Nanobody variants against the PBCV-specific basic adaptor domain-containing protein

The starting design is a 121-residue nanobody (VHH) that sits across the strands and adjoining loops of its target, the PBCV-specific basic adaptor domain-containing protein. All structures and outcomes here come from structure prediction, and none from a binding measurement.

Target sequence, possibly a single domain of the protein: MGQRIGKEKIDREEGYLYFVGKDGYVWAAPMKHKTGGRKKKVGNEKIMKERGYMYYLDKGGYVAKAKMKNA

Starting design: EVQLVESGGGLVQAGGSLRLSCAASGFTLILYRVDWYRQAPGKQRVVVASIISFGQTAYSNSVKGRFTISRDNAKNTVYLQMNSLKPEDTAVYYCAADEVYDVSDDPEYYWGQGTQVTVSS

In silico complex, binder last:
């Protein structure tokens, strides 16, 4: 459960997993057994990450954040 | 040290179900993409399911609709629920953790030692 903070909508493609990279942009990475696919930057919005939060692409296609728990 | 440990494998009749567990120690699994691979005798290791933070999942066509990957962050564990098992699902199943979020470095990639699943007719 998290808080939506992004303004850009990212449309998902089948066979790709979406994440917010350390560079602050949304990337898409294919499953490893898919032929030919490299991870690619798909977002233009740069997210300024804060320590203690994990950032992700929510079901609606927007960046959200959630607090990380101590390990 | 960093470890992934698979469990839950065994012998099951066709049509049956098993739940595999992949427990991590020494690192926080939510920060990683977790993949389940399988390797049948004489075959290459292939990915069957993947999960990344907050529930995004992907499946190979061979298991889609029958297998479900899930995550319990409190237990630092990823599961593979395998239903409607077939003899062709017989394999050693491995979990792997991949630090995909670090786009500037080579990914850190951790493997478990595997758990045997045998599906009899």
């Amino acid at each position: 459960m998290g808080q939506r903070i992004g303004k850009e909508k990212i449309d998902r493609e089948e066979g790709y997993l979406y994440f917010v990279g350390k560079d602050g942009y949304v990337w898409a990475a294919p499953m490893k057994h898919k032929t030919g696919g490299r991870k690619k930057k798909v977002g233009n919005e740069k997210i300024m990450k804060e320590r203690g939060y994990m950032y992700y692409l929510d079901k609606g296609g927007y960046v959200a954040k959630a607090k990380m728990k101590n390990a | 040290e960093v470890q992934l440990v698979e469990s839950g494998g065994g012998l099951v009749q066709a049509g049956g179900s098993l739940r595999l567990s992949c427990a991590a120690s020494g690192f926080t699994l939510i920060l990683y993409r977790v993949d389940w691979y399988r390797q049948a005798p004489g075959k290459q290791r292939v990915v069957v399911a993947s999960i990344i933070s907050f529930g995004q999942t992907a499946y190979s066509n061979s298991v889609k609709g029958r297998f479900t990957i899930s995550r319990d962050n409190a237990k630092n564990t990823v599961y593979l629920q395998m239903n409607s098992l077939k003899p062709e699902d017989t394999a050693v199943y491995y979990c792997a953790a991949d630090e995909v979020y670090d786009v500037s470095d080579d990914p850190e990639y951790y493997w478990g030692q595997g758990t045997q699943v045998t599906v009899s007719s």

Numbering is sequential along each chain and follows no antibody scheme. In CDR1, binder Ile30 and Leu31 rest on target Met54. In CDR2, binder Ile52, Phe54 and Ala58 cover a largely hydrophobic surface that includes target Leu17, Phe19, Met31 and Met54, while binder Gln56 hydrogen-bonds to the backbone of target Tyr18. CDR3 lies over target Phe19 and Trp27 and forms salt bridges with target Lys22 and Lys32.

Each design is made from, and compared with, the best one so far, called the reference. All substitutions are in the binder, and they carry forward only when a design becomes the reference.

1. Val100 to Asp with Asp102 to Gly has a negative predicted effect. In the reference, the valine lies against target Phe19 and the aspartate pairs with target Lys22. The variant cannot be placed reliably, so the cost of putting a charge beside an aromatic ring, or of removing a salt bridge, is only an inference.

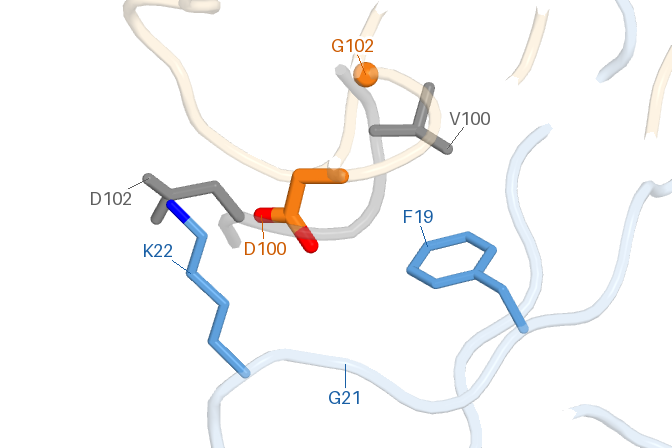
Val100 to Asp and Asp102 to Gly near target Phe19 and Lys22, with old side chains in gray, new ones in orange and target residues in blue. These views use one predicted model apiece and draw its polar contacts as dashes; a bond that most other predictions lack is treated as absent in the text.

2. Ile30 to Leu leaves predicted affinity about the same. Isoleucine rests on target Met54, whereas leucine only grazes it, which suggests that a close fit matters little here. The reference keeps Ile30.

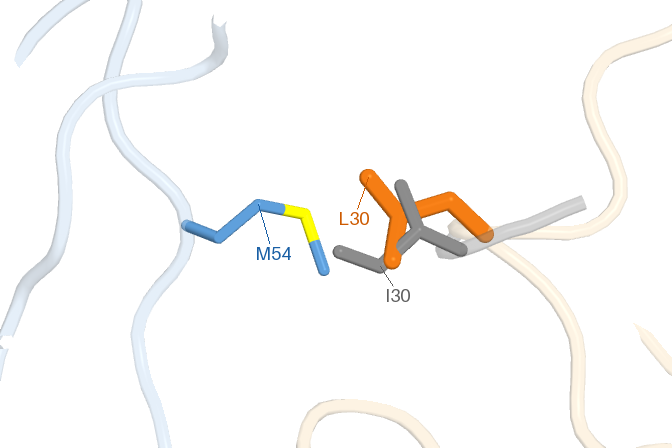
Ile30 to Leu beside target Met54.

3. Ala58 to Leu with Glu99 to Asp is expected to enhance affinity greatly. Leucine keeps alanine's contacts with target Leu17 and Met31 and extends to Gly15 and Tyr16. Binder position 99 still pairs with target Lys22, although binder Asp102 loses its bridge to that lysine. Fuller hydrophobic packing is the likelier explanation, but neither substitution is tested alone. This design becomes the reference.

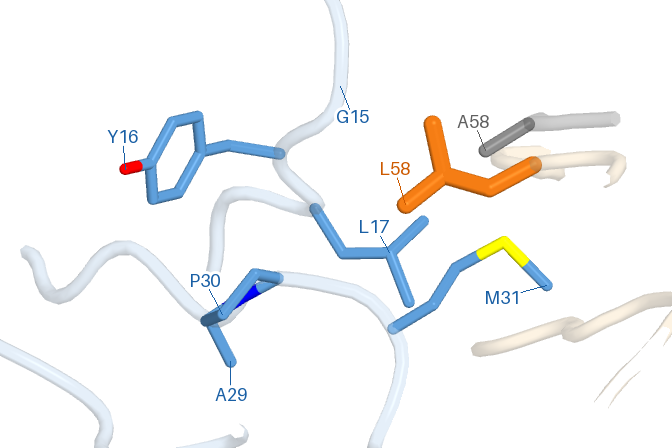
Ala58 to Leu among target Gly15, Tyr16, Leu17 and Met31.

4. For Ser53 to Gly with Asp98 to Gly, the predicted effect is strongly negative. The serine only brushes target Met54, while the aspartate forms a salt bridge with target Lys32. No dependable pose emerges for the variant. Losing the charge pair or loosening the loops could be responsible.

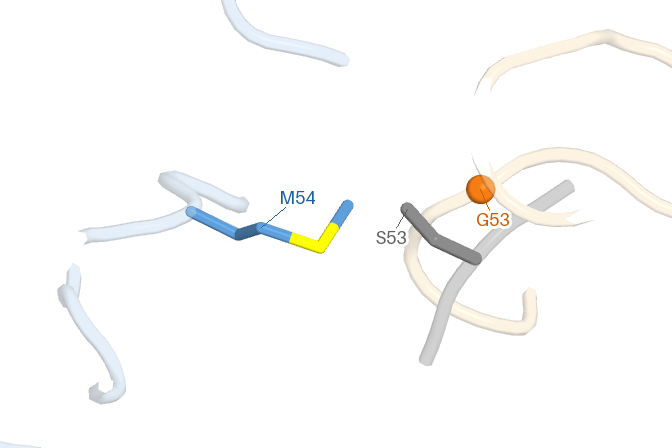
Ser53 to Gly near target Met54, with the variant laid onto the reference pose.

5. Leu58 to Ser with Val103 to Met is expected to reduce affinity sharply. The leucine fills the patch around target Leu17 and Met31, and the valine meets target Asp23, Trp27 and Lys39. The variant's placement is uncertain, but a small polar serine plausibly leaves the first patch uncovered, and methionine may fit the second poorly.

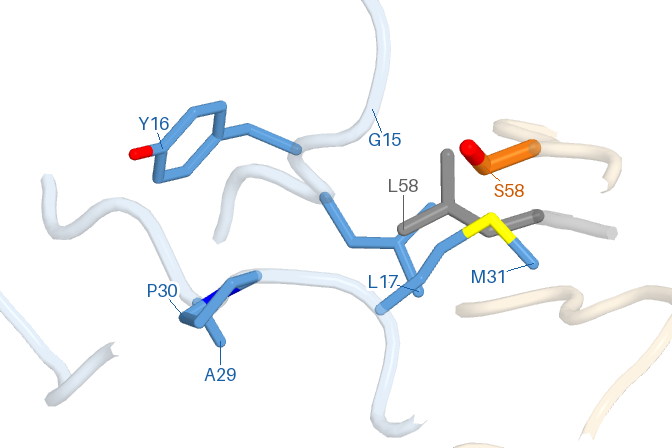
Leu58 to Ser beside target Gly15, Tyr16, Leu17 and Met31.

6. Together, Gln56 to Glu, Val100 to Trp and Asp102 to Glu have a strongly negative predicted effect. The glutamates form salt bridges with target Arg12 and Lys22, respectively. However, position 56 loses its hydrogen bond to the backbone of target Tyr18, and position 100 loses its backbone bond to target Lys39. Tryptophan stays on target Phe19 while binder Ile52 and Tyr101 leave it, suggesting crowding.

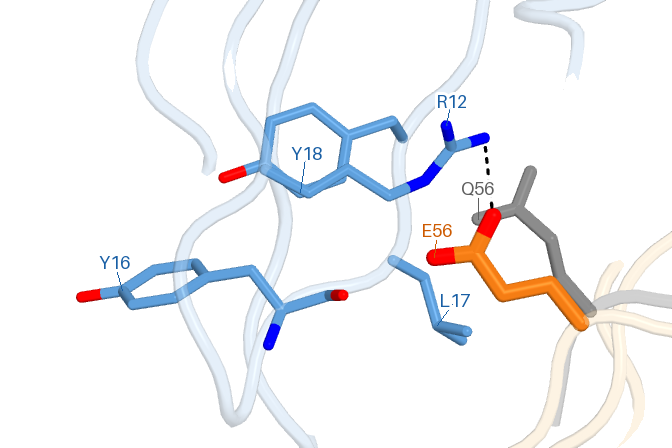
Gln56 to Glu near target Arg12, Leu17 and Tyr18.

7. Arg33 to Leu, Val100 to Ile and Tyr109 to Glu are jointly expected to enhance affinity. Replacing arginine gives up a hydrogen bond to the backbone of target Pro30 but removes a positive charge beside target Lys32. Isoleucine keeps valine's contacts with target Phe19 and Lys39. Glutamate makes no steady contact where tyrosine lay on target Lys32, and binder Asp98 now rests against that lysine. Relief of repulsion is plausible, though not isolated. All three substitutions enter the reference.

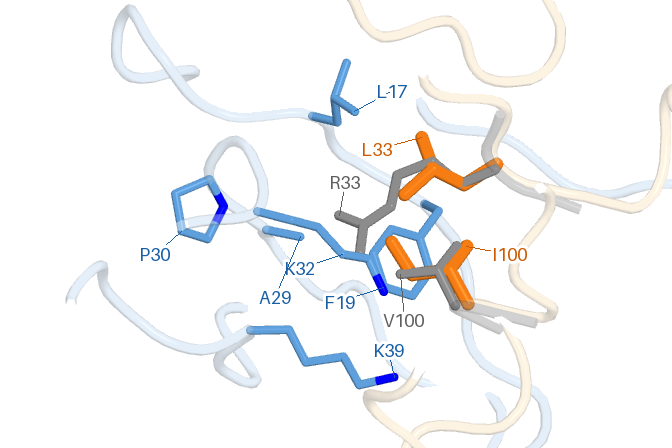
Val100 to Ile and Arg33 to Leu with target Leu17, Phe19, Lys32 and Lys39.

8. With Asp35 to Phe, Asp106 to Leu and Pro107 to Asn, predicted affinity falls steeply. These positions touch the target lightly at most, before and after, although binder Asp98 loses its packing against target Lys32. The contacts do not explain so large a drop.

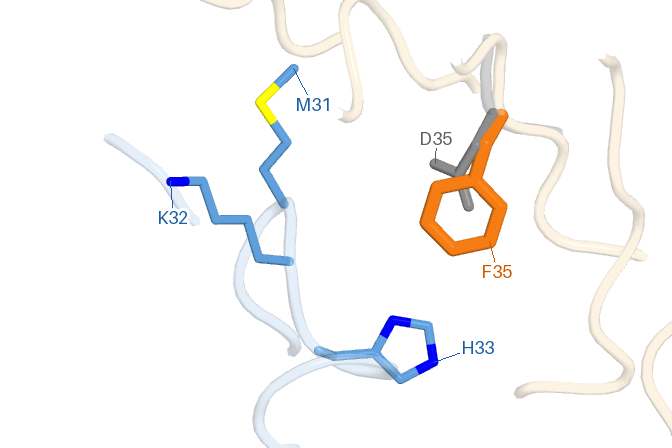
Asp35 to Phe near target Met31, Lys32 and His33.

9. The predicted effect of Gln56 to Ser with Tyr59 to Trp is strongly negative. Glutamine lies on target Leu17 and Tyr18 and bonds to the latter's backbone, and the binder's tyrosine skims target Met31. Neither replacement holds a steady contact. Binder Ile30, Val47 and Leu58 also lose contacts, suggesting a wider shift in how the nanobody sits.

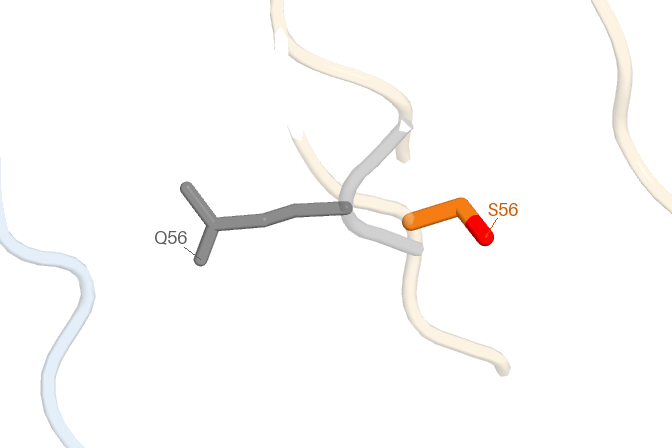
Gln56 to Ser, with the old binder laid onto the new pose and no target residue close enough to draw.

10. Leu58 to Trp with Tyr101 to Leu is expected to reduce affinity greatly. Tryptophan meets target Met31 and His33 but gives up Gly15, Tyr16 and Leu17. Binder Leu101 preserves both the contact with target Phe19 and the backbone bond with target Lys22, so a poor fit at position 58 seems the likelier cause.

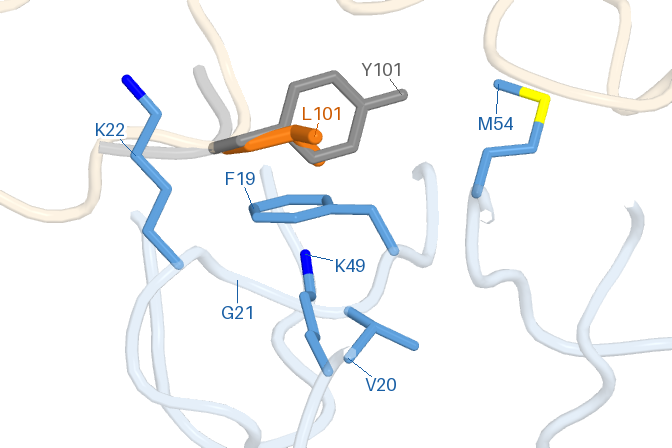
Tyr101 to Leu beside target Phe19, Gly21 and Lys22.

11. Asp99 to Glu with Val103 to Pro gives a negative predicted effect. Either acid pairs with target Lys22. Proline keeps valine's contact with target Trp27 but loses target Asp23, and its ring may constrain CDR3 unfavorably. The two effects cannot be separated.

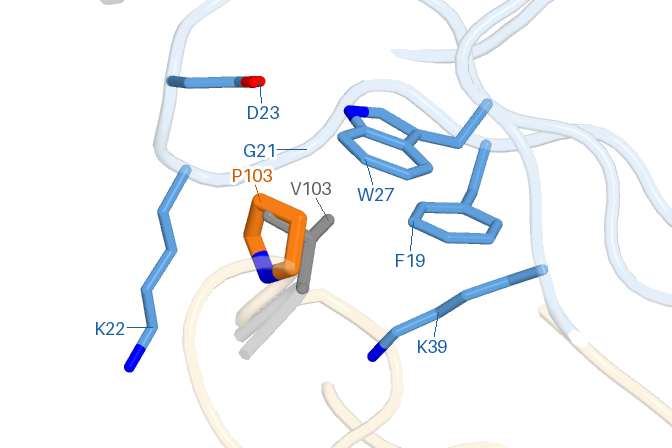
Val103 to Pro near target Asp23, Trp27 and Lys39.

12. Combining Ile30 to Asn, Ser50 to Pro and Gln56 to Asp is expected to reduce affinity sharply. Proline settles on target Leu17 and Met31, and aspartate pairs with target Arg12 while keeping the bond to the backbone of target Tyr18. Against that, packing on target Tyr18 is lost, asparagine hardly reaches target Met54, binder Ile52 leaves target Phe19, and binder Asp98 loses its bridge to target Lys32. These scattered losses may outweigh the gains.

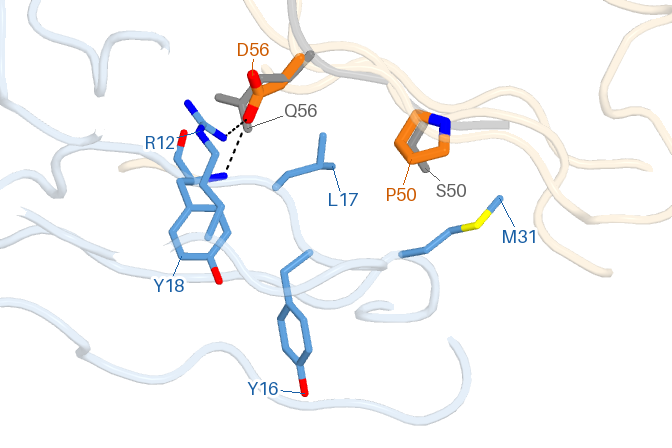
Gln56 to Asp and Ser50 to Pro with target Arg12, Leu17, Tyr18 and Met31.

13. For Tyr59 to Ile with Asp106 to Gln, the predicted effect is neutral. Position 59 still only brushes target Met31, and position 106 still has no steady partner. Binder Ser60 gains a contact with target Met31, to no evident benefit, and the reference is unchanged.

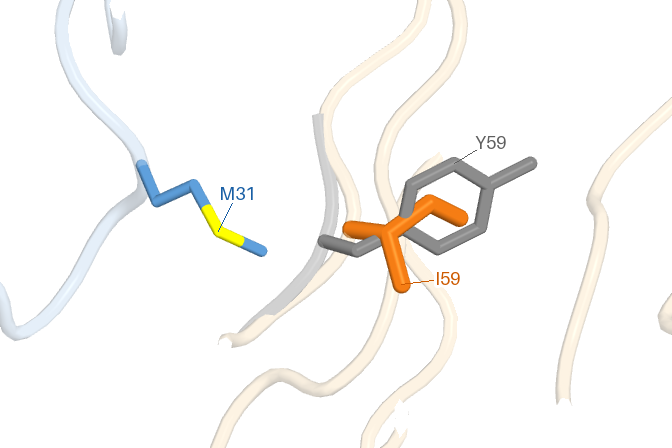
Tyr59 to Ile beside target Met31.

14. Ser53 to Gly alone has a positive predicted effect. Both residues merely graze target Met54, so the contacts offer no explanation, although glycine may ease the CDR2 turn. This design becomes the reference. It also points to Asp98 to Gly as the likelier liability in design 4, though the background differs.

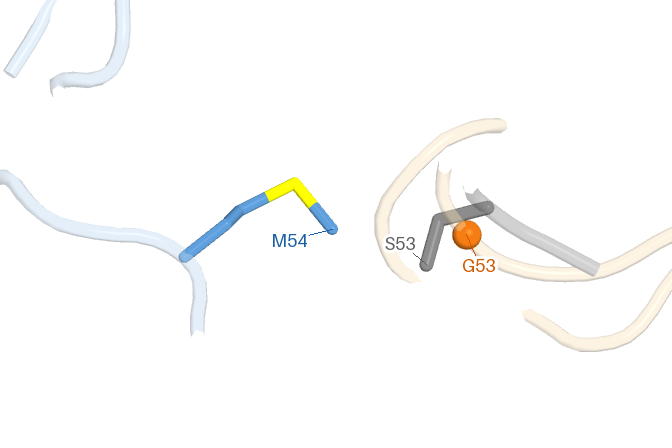
Ser53 to Gly beside target Met54.

15. Leu31 to Ile, Leu58 to Tyr and Tyr101 to Ala together are expected to reduce affinity greatly. Position 31 stays on target Met54. Binder Tyr58 hydrogen-bonds to target His33 but, like tryptophan, abandons target Gly15, Tyr16 and Leu17. Alanine keeps the backbone bond with target Lys22 yet touches target Gly21 instead of Phe19. Either loss of hydrophobic cover could contribute.

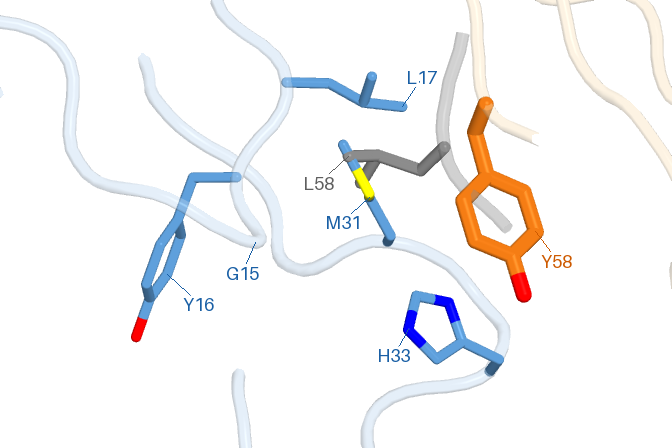
Leu58 to Tyr among target Tyr16, Leu17, Met31 and His33.

16. On its own, Gln56 to Val has a strongly negative predicted effect. In this reference, glutamine hydrogen-bonds to target Arg12 and the backbone of target Tyr18 while lying along target Leu17 and Tyr18. Valine retains only a glancing contact with target Leu17. This isolates the importance of position 56, which probably needs both reach and a polar tip.

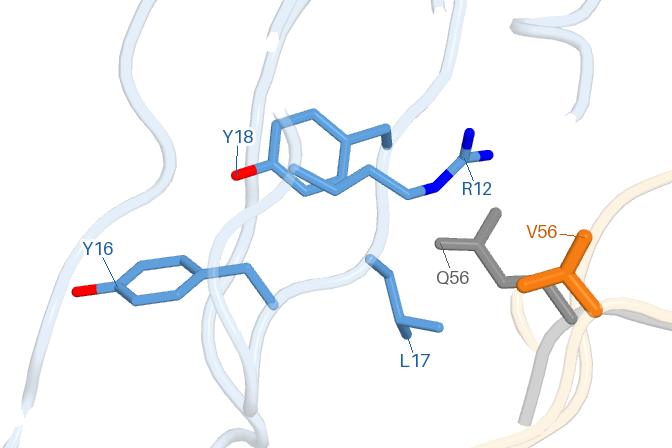
Gln56 to Val near target Arg12, Leu17 and Tyr18.

17. Leu33 to Gln with Ile100 to Val is expected to reduce affinity. Glutamine sits more closely on target Leu17 than leucine does, and valine keeps the contacts with target Phe19 and Lys39. The contacts reveal no clear cause, though both substitutions make the binder less hydrophobic beside a nonpolar surface.

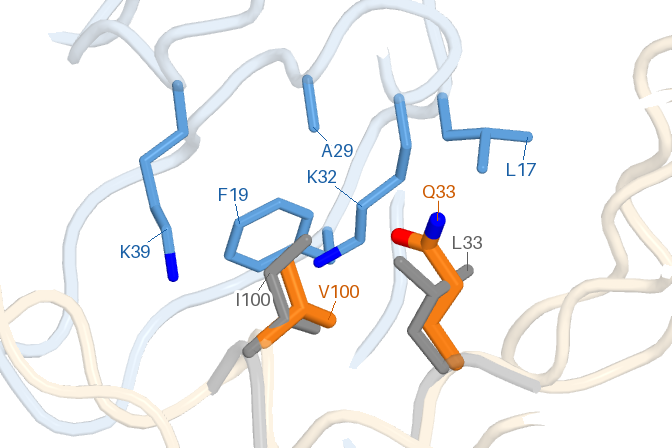
Ile100 to Val and Leu33 to Gln with target Leu17, Phe19, Lys32 and Lys39.

18. The predicted effect of Tyr59 to Leu, Ile100 to Trp and Val103 to Tyr is strongly negative. Position 59 remains marginal. Tryptophan again lacks the backbone bond to target Lys39, and binder Tyr103 trades target Trp27 for Gly21 and Lys22. Binder Asp99 loses its bridge to target Lys22, and binder Gln56 its bond to target Arg12. The larger rings may push CDR3 out of position.

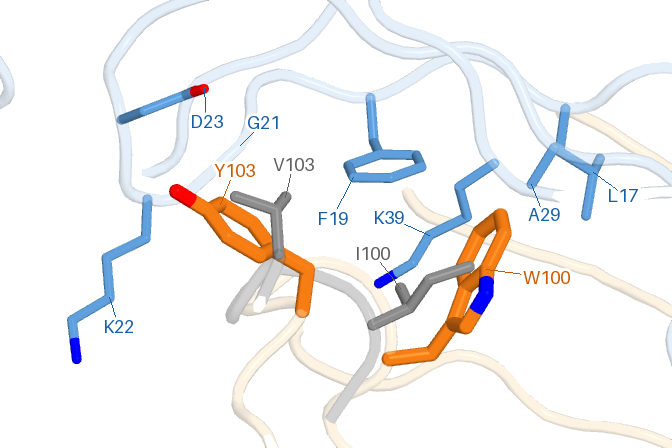
Val103 to Tyr and Ile100 to Trp near target Phe19, Lys22, Asp23 and Lys39.

19. Gln56 to Met, Leu58 to Ile and Ser104 to Glu are expected to reduce affinity sharply. Methionine touches target Leu17 but makes none of glutamine's hydrogen bonds. Isoleucine, which branches closer to the backbone than leucine, keeps only target Met31. Position 104 shifts from a faint contact with target Lys39 to one with target Asp23. The CDR2 losses probably dominate.

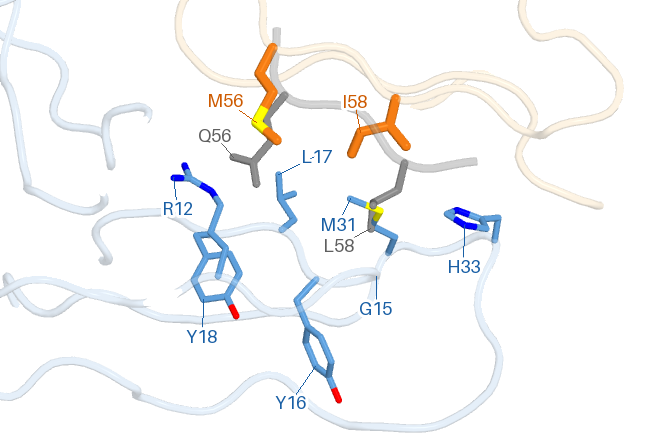
Leu58 to Ile and Gln56 to Met with target Arg12, Leu17, Tyr18 and Met31.

Design 14 is the best overall, with predicted affinity far above that of the start. It carries Arg33 to Leu, Ser53 to Gly, Ala58 to Leu, Glu99 to Asp, Val100 to Ile and Tyr109 to Glu, and its interface is modelled with confidence.

Final design: EVQLVESGGGLVQAGGSLRLSCAASGFTLILYLVDWYRQAPGKQRVVVASIIGFGQTLYSNSVKGRFTISRDNAKNTVYLQMNSLKPEDTAVYYCAADDIYDVSDDPEEYWGQGTQVTVSS

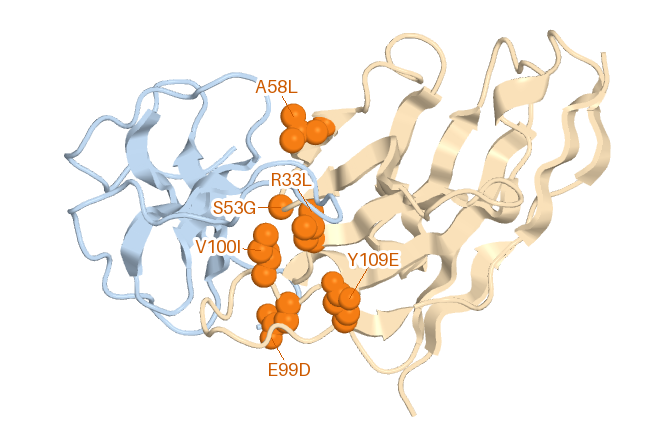
The whole final complex, with the target in pale blue, the binder in pale orange and side chains that differ from the start as orange spheres.

Against this target, the predictions favor a binder that covers the hydrophobic strands closely and meets the surrounding lysines with acids. In CDR2, they favor glutamine at 56, bonding to target Arg12 and the Tyr18 backbone, and leucine at 58, spanning target Gly15 to Leu17 and Met31. Glycine is preferred over serine at binder position 53. Binder Ile52 and Phe54 complete the hydrophobic cover, though neither is varied.

In CDR3, the favored arrangement places binder Ile100 and Tyr101 on target Phe19 and binder Val103 on target Trp27, with backbone hydrogen bonds to target Lys22 and Lys39. Binder Asp99 pairs with target Lys22, and binder Asp98 and Glu109 pair with target Lys32 in the final model, with an uncharged leucine nearby at binder position 33.

The predictions argue against replacing binder Gln56, even with an acid that gains a salt bridge. On the less direct evidence of combined substitutions, they also disfavor small, beta-branched or aromatic residues at binder position 58, tryptophan or aspartate at 100, replacing Val103, removing Asp98, and placing a positive charge beside target Lys32.